# A Two-Helix Minibinder on an RNA-Binding Protein

The target is an RNA-binding protein; the sequence shown may be one domain of it.

Target sequence: MATLTLPLKSEYFEAIKQGEKREEFRLVTPYWRKRLEGRCYDSIELTCGYPKRDDLSRRLKRPWKGYRITTLTHPHFGDEPVQVYAINVEQ

Starting design, the first current lead: MKKISDKEFMKIILKMYLEIEKMIEEVEKENEDDEDNEILKSLKMMLDMLEQFYIAFLLKKNQ

A model of the two together, with the target as the first chain:
């Protein structure tokens, strides 16, 4: 049984918990490619920061539903597209 | 002192992020699966913080 753990800042953790945020983004880099591409996970664990292992109030475990690759751009300062993994974090 | 644009600042953040990724790779290669390595844990925390800052900054400007 394999679980991907994603630490999040509290704002994003709460948004996911409330169902307001359906995808979590990570940069397409060698580090994340190694962790996501060709890997089999059963579940994903979202954490609010870096809680101690017995702090269950800061952890959400959900089924692994994969990811897609997309780009983010900003017209004013990000004129080059930034590739990201959009990891499905829905329940 | 020269002003740094948001664009240049974000390029600096990305460069720092990529350098930390390289450091993680080197530490993992040298320590061969030492999961209790405190330096490795600290590097991963810094990586996560820089990434979330970078992406959050992009997303807030897009909303």
């Amino acid at each position: 049984m394999a679980t991907l753990t994603l630490p999040l800042k509290s704002e994003y953790f709460e948004a996911i918990k409330q169902g307001e945020k359906r995808e979590e983004f990570r940069l397409v880099t060698p580090y994340w490619r190694k962790r996501l591409e060709g890997r089999c996970y059963d579940s994903i664990e979202l954490t609010c920061g870096y809680p101690k292992r017995d702090d269950l109030s800061r952890r959400l475990k959900r089924p692994w539903k994969g990811y897609r690759i997309t780009t983010l751009t900003h017209p004013h300062f990000g004129d080059e597209p930034v590739q990201v993994y959009a990891i499905n974090v829905e329940q | 002192m020269k002003k740094i644009s948001d664009k240049e600042f974000m390029k600096i953040i990305l460069k720092m992020y990529l350098e930390i990724e390289k450091m993680i790779e080197e530490v993992e290669k040298e320590n061969e699966d030492d999961e209790d390595n405190e330096i490795l844990k600290s590097l991963k925390m810094m990586l996560d913080m820089l990434e979330q800052f970078y992406i959050a900054f992009l997303l807030k400007k897009n909303q």

Every structure and every outcome below is a model's prediction, and none has been checked by experiment.

## Helix 1 at K34, helix 2 near Y12

Trial 1 makes two mutations, E25→Q and K60→Q. Of the two, the current lead and the double variant, the better predicted binder is the current lead. In the lead, E25 on helix 1 forms a salt bridge with the target's K34. Q25 has only a slight contact with the target's P30. Glutamine carries no charge, so the loss of that ion pair probably contributes. K60, in the loop after helix 2, has no steady target contact before or after. The pair alone cannot divide the blame.

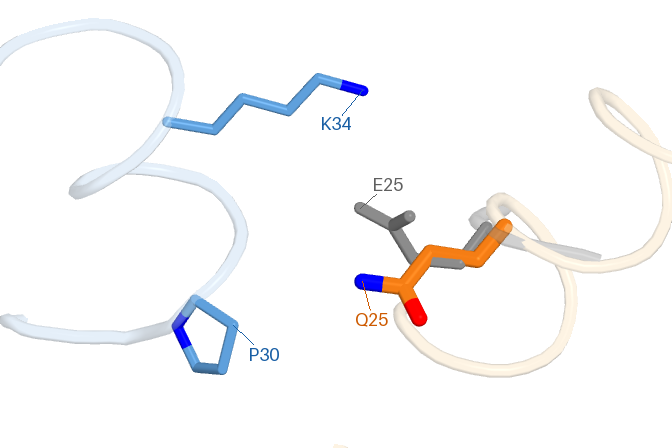
Close-up of E25→Q with target residues P30 and K34; the old side chain is gray, the new one orange and the target blue. Each close-up shows one of several predicted models, with close polar atoms joined by dashes; the text goes by what most predictions agree on, which may be fewer bonds.

Trial 2 combines K44→I and A56→L, both on helix 2. The pair is predicted to hurt binding. Neither position has a firm contact to begin with: K44 lies near the target's Y31 and Y50, A56 near its Y12. The new side chains touch the target just as lightly. Elsewhere, the binder's M10 loses its packing on F77 and E51 its salt bridge with R26, although Y17 and E21 gain hydrogen bonds. The contacts do not show which mutation matters more.

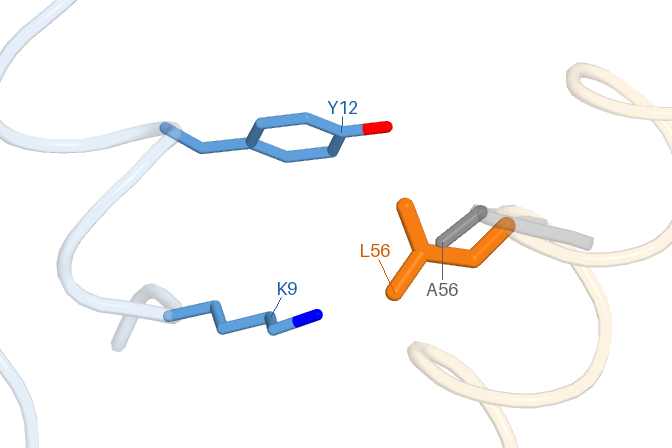
Close-up of A56→L with target residues K9 and Y12.

## Charges facing D79 and R26

Trial 3 reverses two charges, K7→E on helix 1 and E51→K on helix 2. Predicted change in binding for the pair: a large decrease. K7 packs on the target's F77 and forms a salt bridge with D79. E51 forms a salt bridge with R26, hydrogen-bonds to W32 and to the backbone of L27, and packs on all three residues. The model places neither new side chain with confidence. A likely reason is repulsion, since each mutation sets like charges near each other: E7 by D79, K51 by R26. The two effects cannot be separated here.

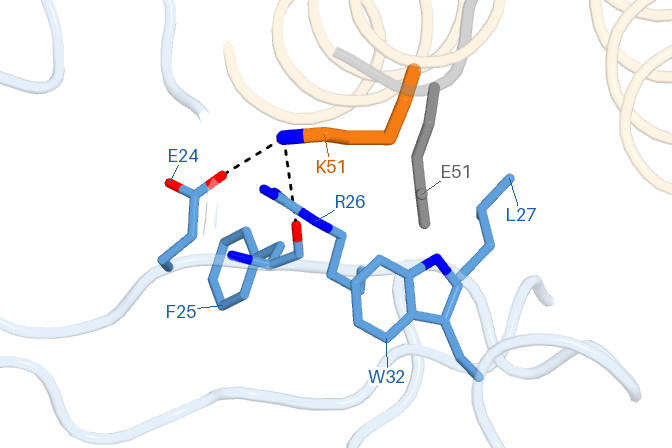
Close-up of E51→K with target residues E24, F25, R26, L27 and W32.

## Helix 2 across the strands

Trial 4 pairs L14→W on helix 1 with L59→A on helix 2. If this pair goes ahead, the current lead is expected to remain the better binder by a wide margin. L14 only grazes the target's L27, whereas L59 packs on F25 and L72. Neither W14 nor A59 settles into a trusted position. Alanine is much smaller than leucine and would leave less nonpolar surface for F25 and L72, which may explain part of the loss. The share due to W14 is unknown.

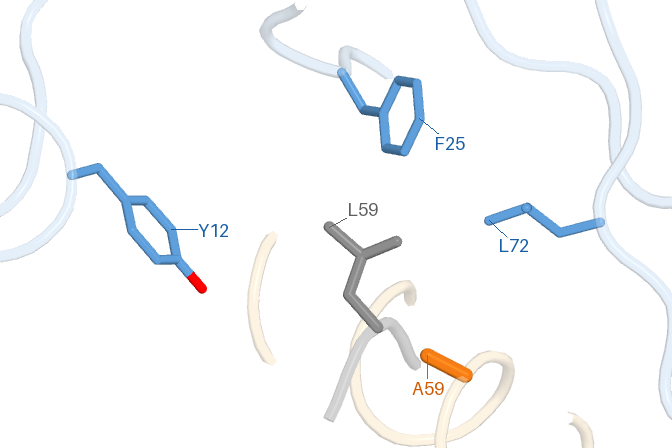
Close-up of L59→A with target residues Y12, F25 and L72.

Trial 5 tests E25→Q alone. Of the two, the current lead and the E25→Q variant, the better predicted binder is the current lead. As in the first trial, the salt bridge with the target's K34 gives way to a slight contact with P30. Y17 of the binder gains packing on T29, but this does not make up the difference. With no second mutation present, the result suggests that the negative charge itself is useful opposite K34.

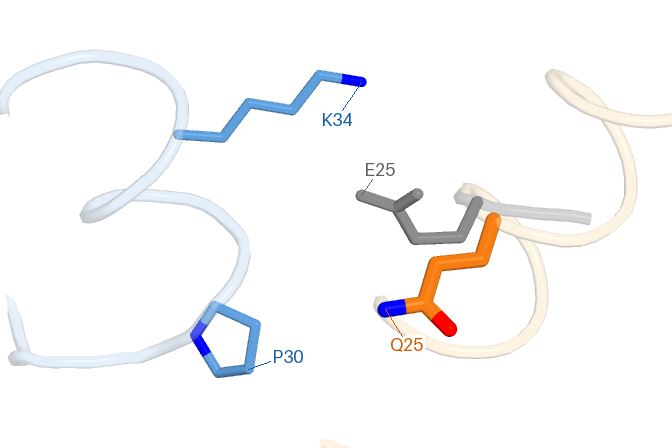
Close-up of E25→Q made alone, with target residues P30 and K34.

Trial 6 makes I55→V on helix 2. The change is predicted to hurt binding. I55 packs on the target's F25, R26 and L27, at the centre of the surface that helix 2 covers. The position of V55 is uncertain in the model. Valine is also nonpolar but one carbon smaller, so the likeliest reason is a modest loss of packing.

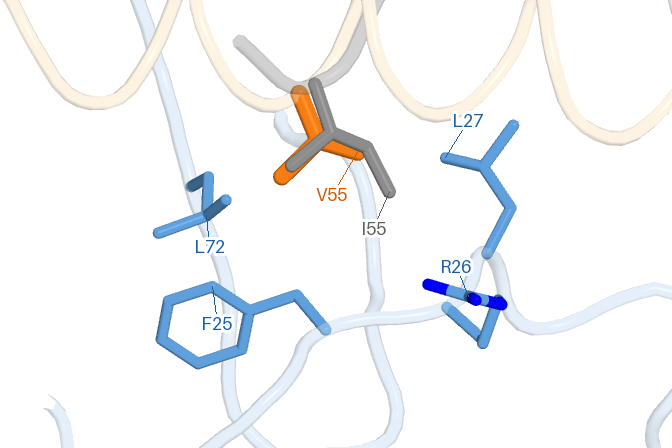
Close-up of I55→V with target residues F25, R26, L27 and L72.

Trial 7 joins D48→A and Y54→V, both on helix 2. Predicted change in binding for the pair: a decrease. D48 hydrogen-bonds to the target's Y50 and packs on it, while Y54 packs on L27. After the change, neither side chain has a dependable placement. Alanine cannot form the side-chain hydrogen bond, and valine offers less surface than tyrosine. Either loss could account for the result, and the trial does not say which does.

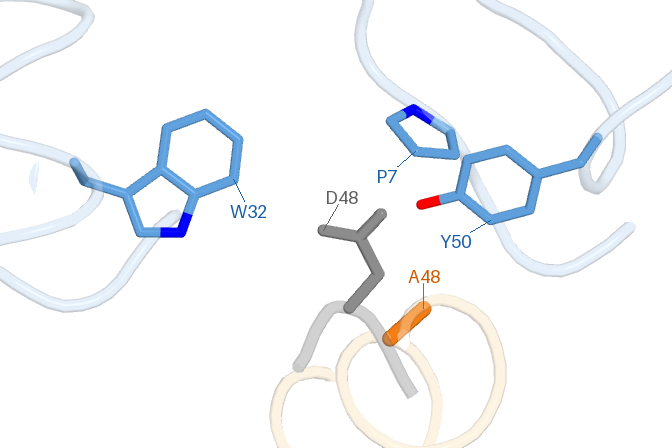
Close-up of D48→A with target residues P7, W32 and Y50.

Trial 8 makes L59→W. If it goes ahead, the current lead is expected to remain the better binder. L59 packs on the target's F25 and L72, and the model gives no reliable position for W59. Tryptophan is nonpolar enough for these neighbors but far bulkier than leucine, so it may simply not fit the space.

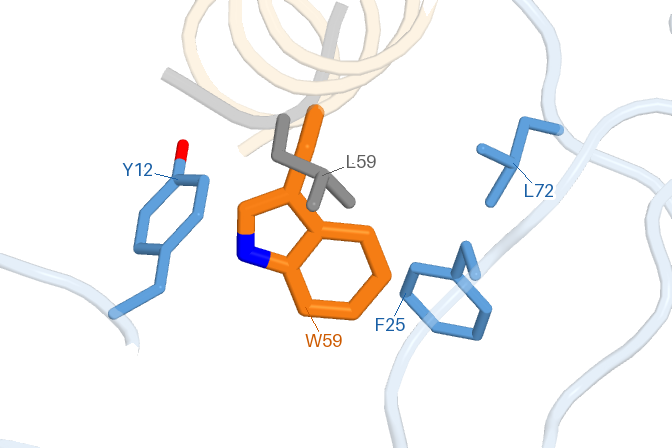
Close-up of L59→W with target residues Y12, F25 and L72.

Trial 9 makes Y54→R. Of the two, the current lead and the Y54→R variant, the better predicted binder is clearly the current lead, by a large margin. Y54 packs on the target's L27; R54 has no well-defined placement. Arginine brings a positive charge to a spot where the tyrosine ring was meeting a nonpolar leucine, a poor exchange in general terms.

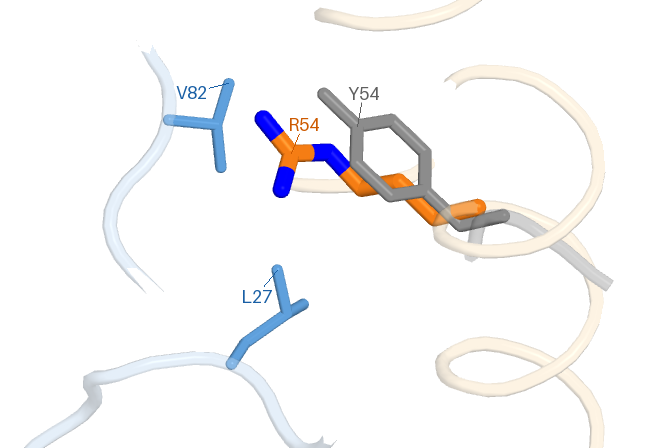
Close-up of Y54→R with target residues L27 and V82.

## Helix 1 at the F77 to D79 loop

Trial 10 makes K7→R. The change is predicted to be about neutral for binding, and the current lead stays as it is. K7 packs on the target's F77 and pairs with D79. R7 still packs on F77 and hydrogen-bonds to its backbone, but the salt bridge with D79 is no longer seen. The new hydrogen bond may offset the lost ion pair. Both side chains are long and positively charged, which seems to be what this position needs.

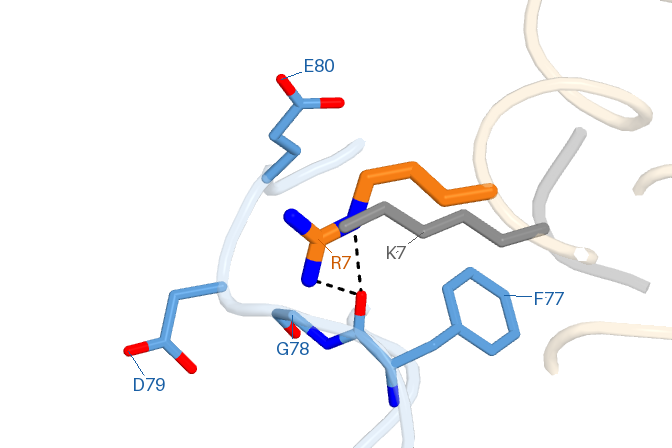
Close-up of K7→R with target residues F77, G78, D79 and E80.

## Helix 2 at L27, P7 and K9

Trial 11 makes Y54→H. Predicted change in binding: a large decrease. The packing of Y54 on the target's L27 is not replaced, because H54 has no clear position. Histidine is aromatic too, but smaller and more polar than tyrosine, so aromaticity alone does not appear to be enough here.

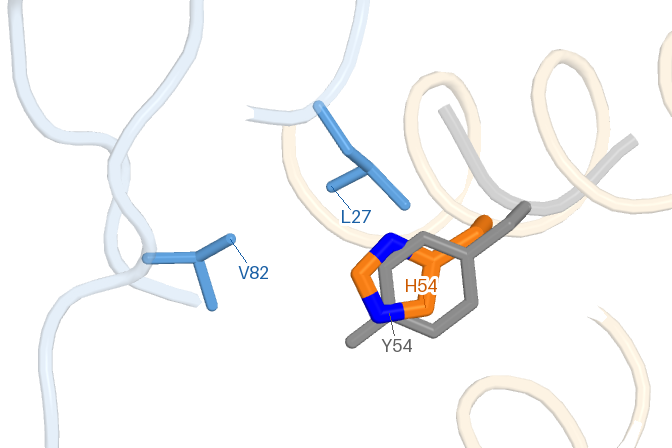
Close-up of Y54→H with target residues L27 and V82.

Trial 12 combines M45→Q and Q52→L on helix 2. If the pair goes ahead, the current lead is expected to remain the better binder. Q45 still packs on the target's Y50, as M45 does. Q52 hydrogen-bonds to the backbone of P7 and K9 and packs on L8; L52 packs on L8 and K9 but cannot form those hydrogen bonds. That loss is a plausible cause, though E51 also loses its salt bridge with R26, and the pair leaves the credit unassigned.

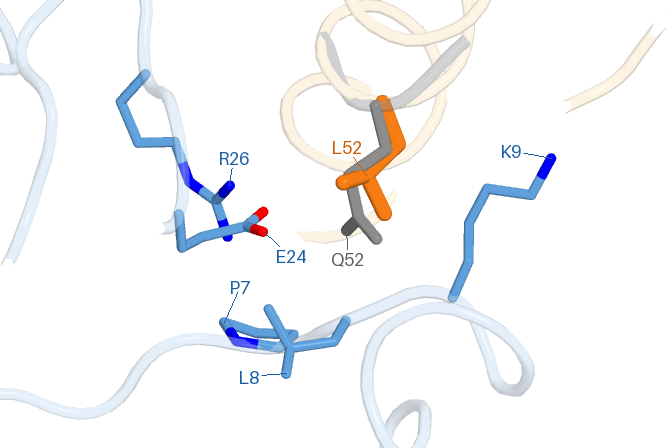
Close-up of Q52→L with target residues P7, L8, K9, E24 and R26.

## The end of helix 2 at F77

Trial 13 makes F57→I, near the end of helix 2. Of the two, the current lead and the F57→I variant, the better predicted binder is the variant, by a large margin, and it becomes the current lead. F57 and I57 both pack on the target's F77, so that contact does not explain the gain. Around it, D6 now hydrogen-bonds to H76 and packs on it, and the backbone of K60 hydrogen-bonds to H74. The less bulky isoleucine may let the neighboring parts of the binder sit closer to this loop.

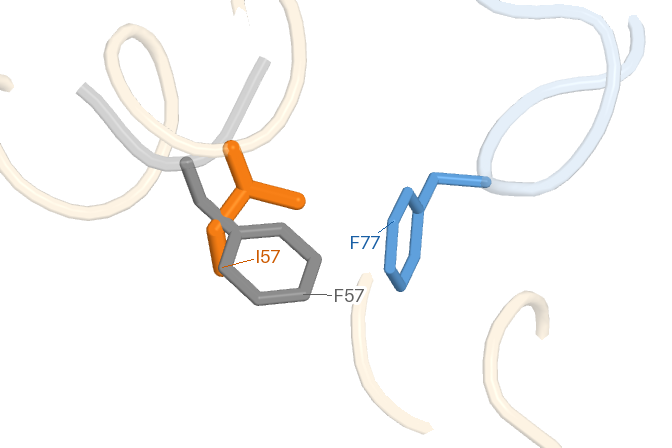
Close-up of F57→I with target residue F77.

Trial 14 makes I57→E in the new lead. The change is predicted to hurt binding. E57 still packs on the target's F77, but K7 loses its packing on D79. A charged side chain is a poor partner for a phenylalanine ring, which probably outweighs the contact that remains.

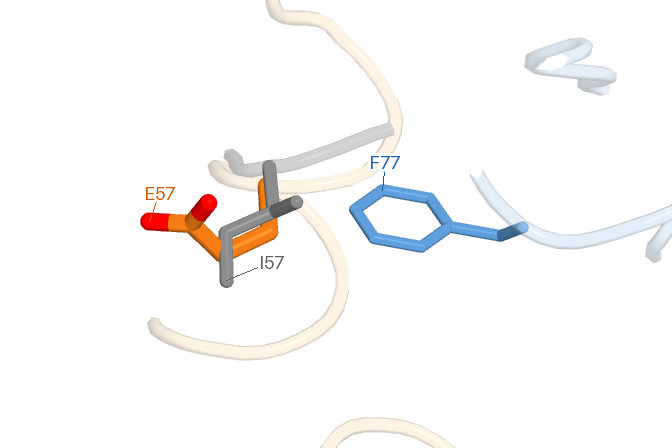
Close-up of I57→E with target residue F77.

Trial 15 pairs K7→E with I20→T, both on helix 1. Predicted change in binding for the pair: a large decrease. In the current lead, K7 packs on the target's H76, F77 and D79 and forms a salt bridge with D79. E7 keeps only the packing on F77, and D6 loses both its contacts with H76. Repulsion between E7 and D79 is the likely reason. Residue 20 has no steady target contact in either form, so its part is unclear.

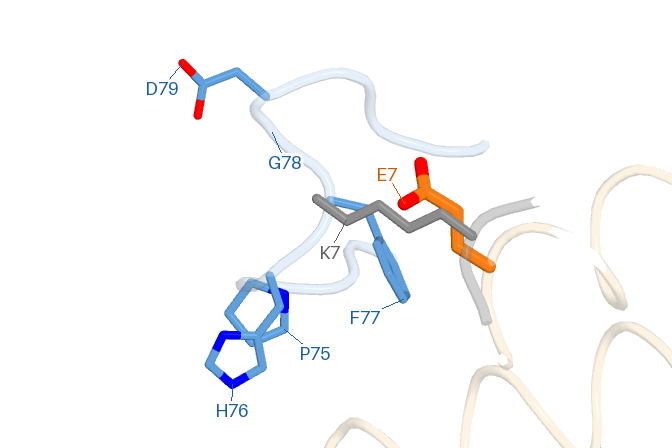
Close-up of K7→E with target residues P75, H76, F77, G78 and D79.

Trial 16 makes K60→S in the loop after helix 2. If it goes ahead, the current lead is expected to be matched as a binder, and it stays in place. The hydrogen bond to the target's H74 comes from the backbone of residue 60, and S60 keeps it. That may be why the side chain matters so little.

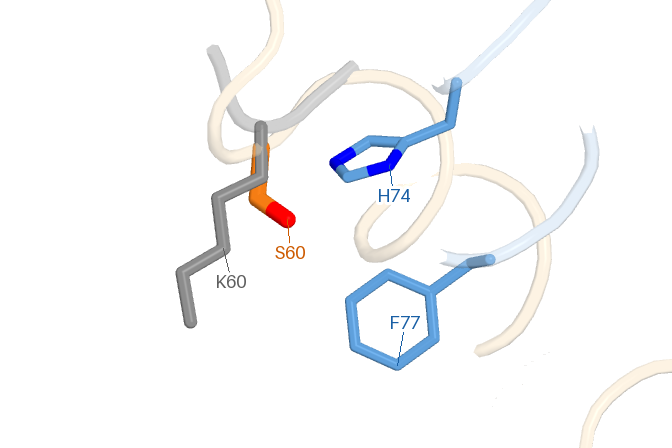
Close-up of K60→S with target residues H74 and F77.

## Helix 2 between R26 and K9

Trial 17 makes E51→G and A56→E together. Of the two, the current lead and the double variant, the better predicted binder is the variant, which becomes the current lead. G51 gives up all of E51's contacts with the target's R26, L27 and W32. E56 gains a salt bridge with K9 and a hydrogen bond to Y12, where A56 made only slight contact. The new ion pair may help pay for the lost one, but the contacts do not show why the exchange comes out ahead, and neither mutation can be credited alone.

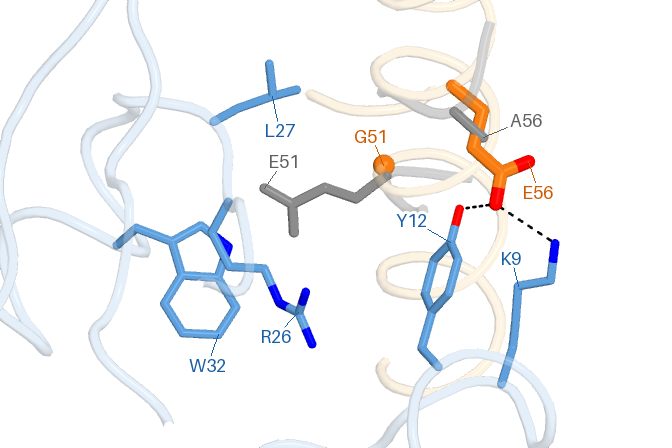
Close-up of E51→G and A56→E with target residues K9, Y12, R26, L27 and W32.

## Helix 1 at D79

Trial 18 makes K7→E alone in the new lead. The change is predicted to hurt binding. K7 packs on the target's H76, F77, G78 and D79 and pairs with D79; E7 packs only on F77. With no other mutation present, the result supports the view that a negative charge is unwelcome beside D79.

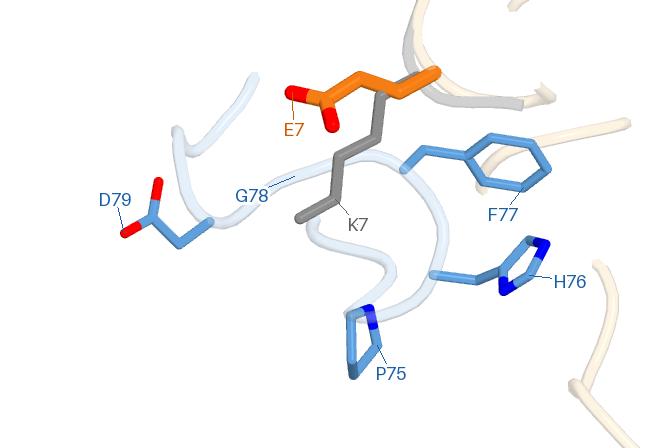
Close-up of K7→E made alone, with target residues P75, H76, F77, G78 and D79.

## The final complex

The best design overall is the lead from trial 17, which carries F57→I, E51→G and A56→E. It is predicted to bind far better than the starting design.

Final design: MKKISDKEFMKIILKMYLEIEKMIEEVEKENEDDEDNEILKSLKMMLDMLGQFYIEILLKKNQ

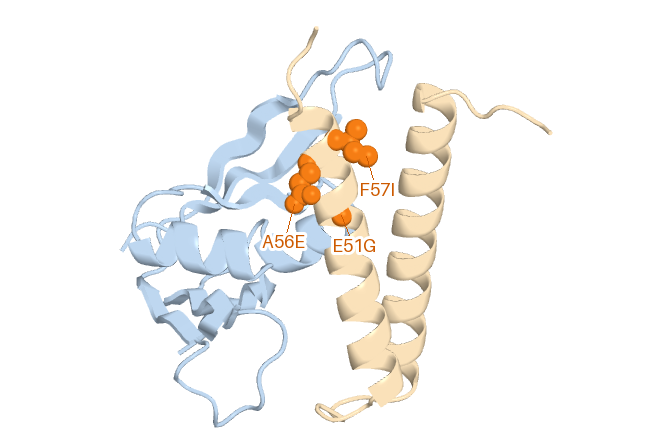
The whole final complex, target pale blue and binder pale orange, with side chains that differ from the start as orange spheres.

## What this target wants from a binder

The predictions favor a nonpolar face on helix 2, set against the target's strands. Position 55 prefers isoleucine to valine, beside F25, R26 and L27. Position 59 seems to want leucine's size, beside F25 and L72: tryptophan does worse, and alanine fails in a pair. Position 54, against L27, favors tyrosine. Arginine and histidine are both predicted to be much worse, and valine does no better in a pair.

At the F77 loop, position 57 favors isoleucine over both phenylalanine and glutamate. Position 7 calls for a long, positive side chain near D79: lysine and arginine are about equal, while glutamate is worse whenever it is tried. The loop residue at position 60 can vary, since its contact with H74 comes from the backbone.

Charge and polarity also count at the edges. Glutamate at position 25 beats glutamine, apparently because of K34. Aspartate at 48, by Y50, and glutamine at 52, by P7 and K9, look worth keeping, though each was changed only alongside another residue. The same doubt covers glycine at 51 and glutamate at 56, which are favored as a pair.

What to avoid, on these predictions, is a negative charge beside D79, a charged side chain against F77 or L27, and a change of size where helix 2 already packs well. A positive charge beside R26 is also suspect, though it was tried only together with K7→E.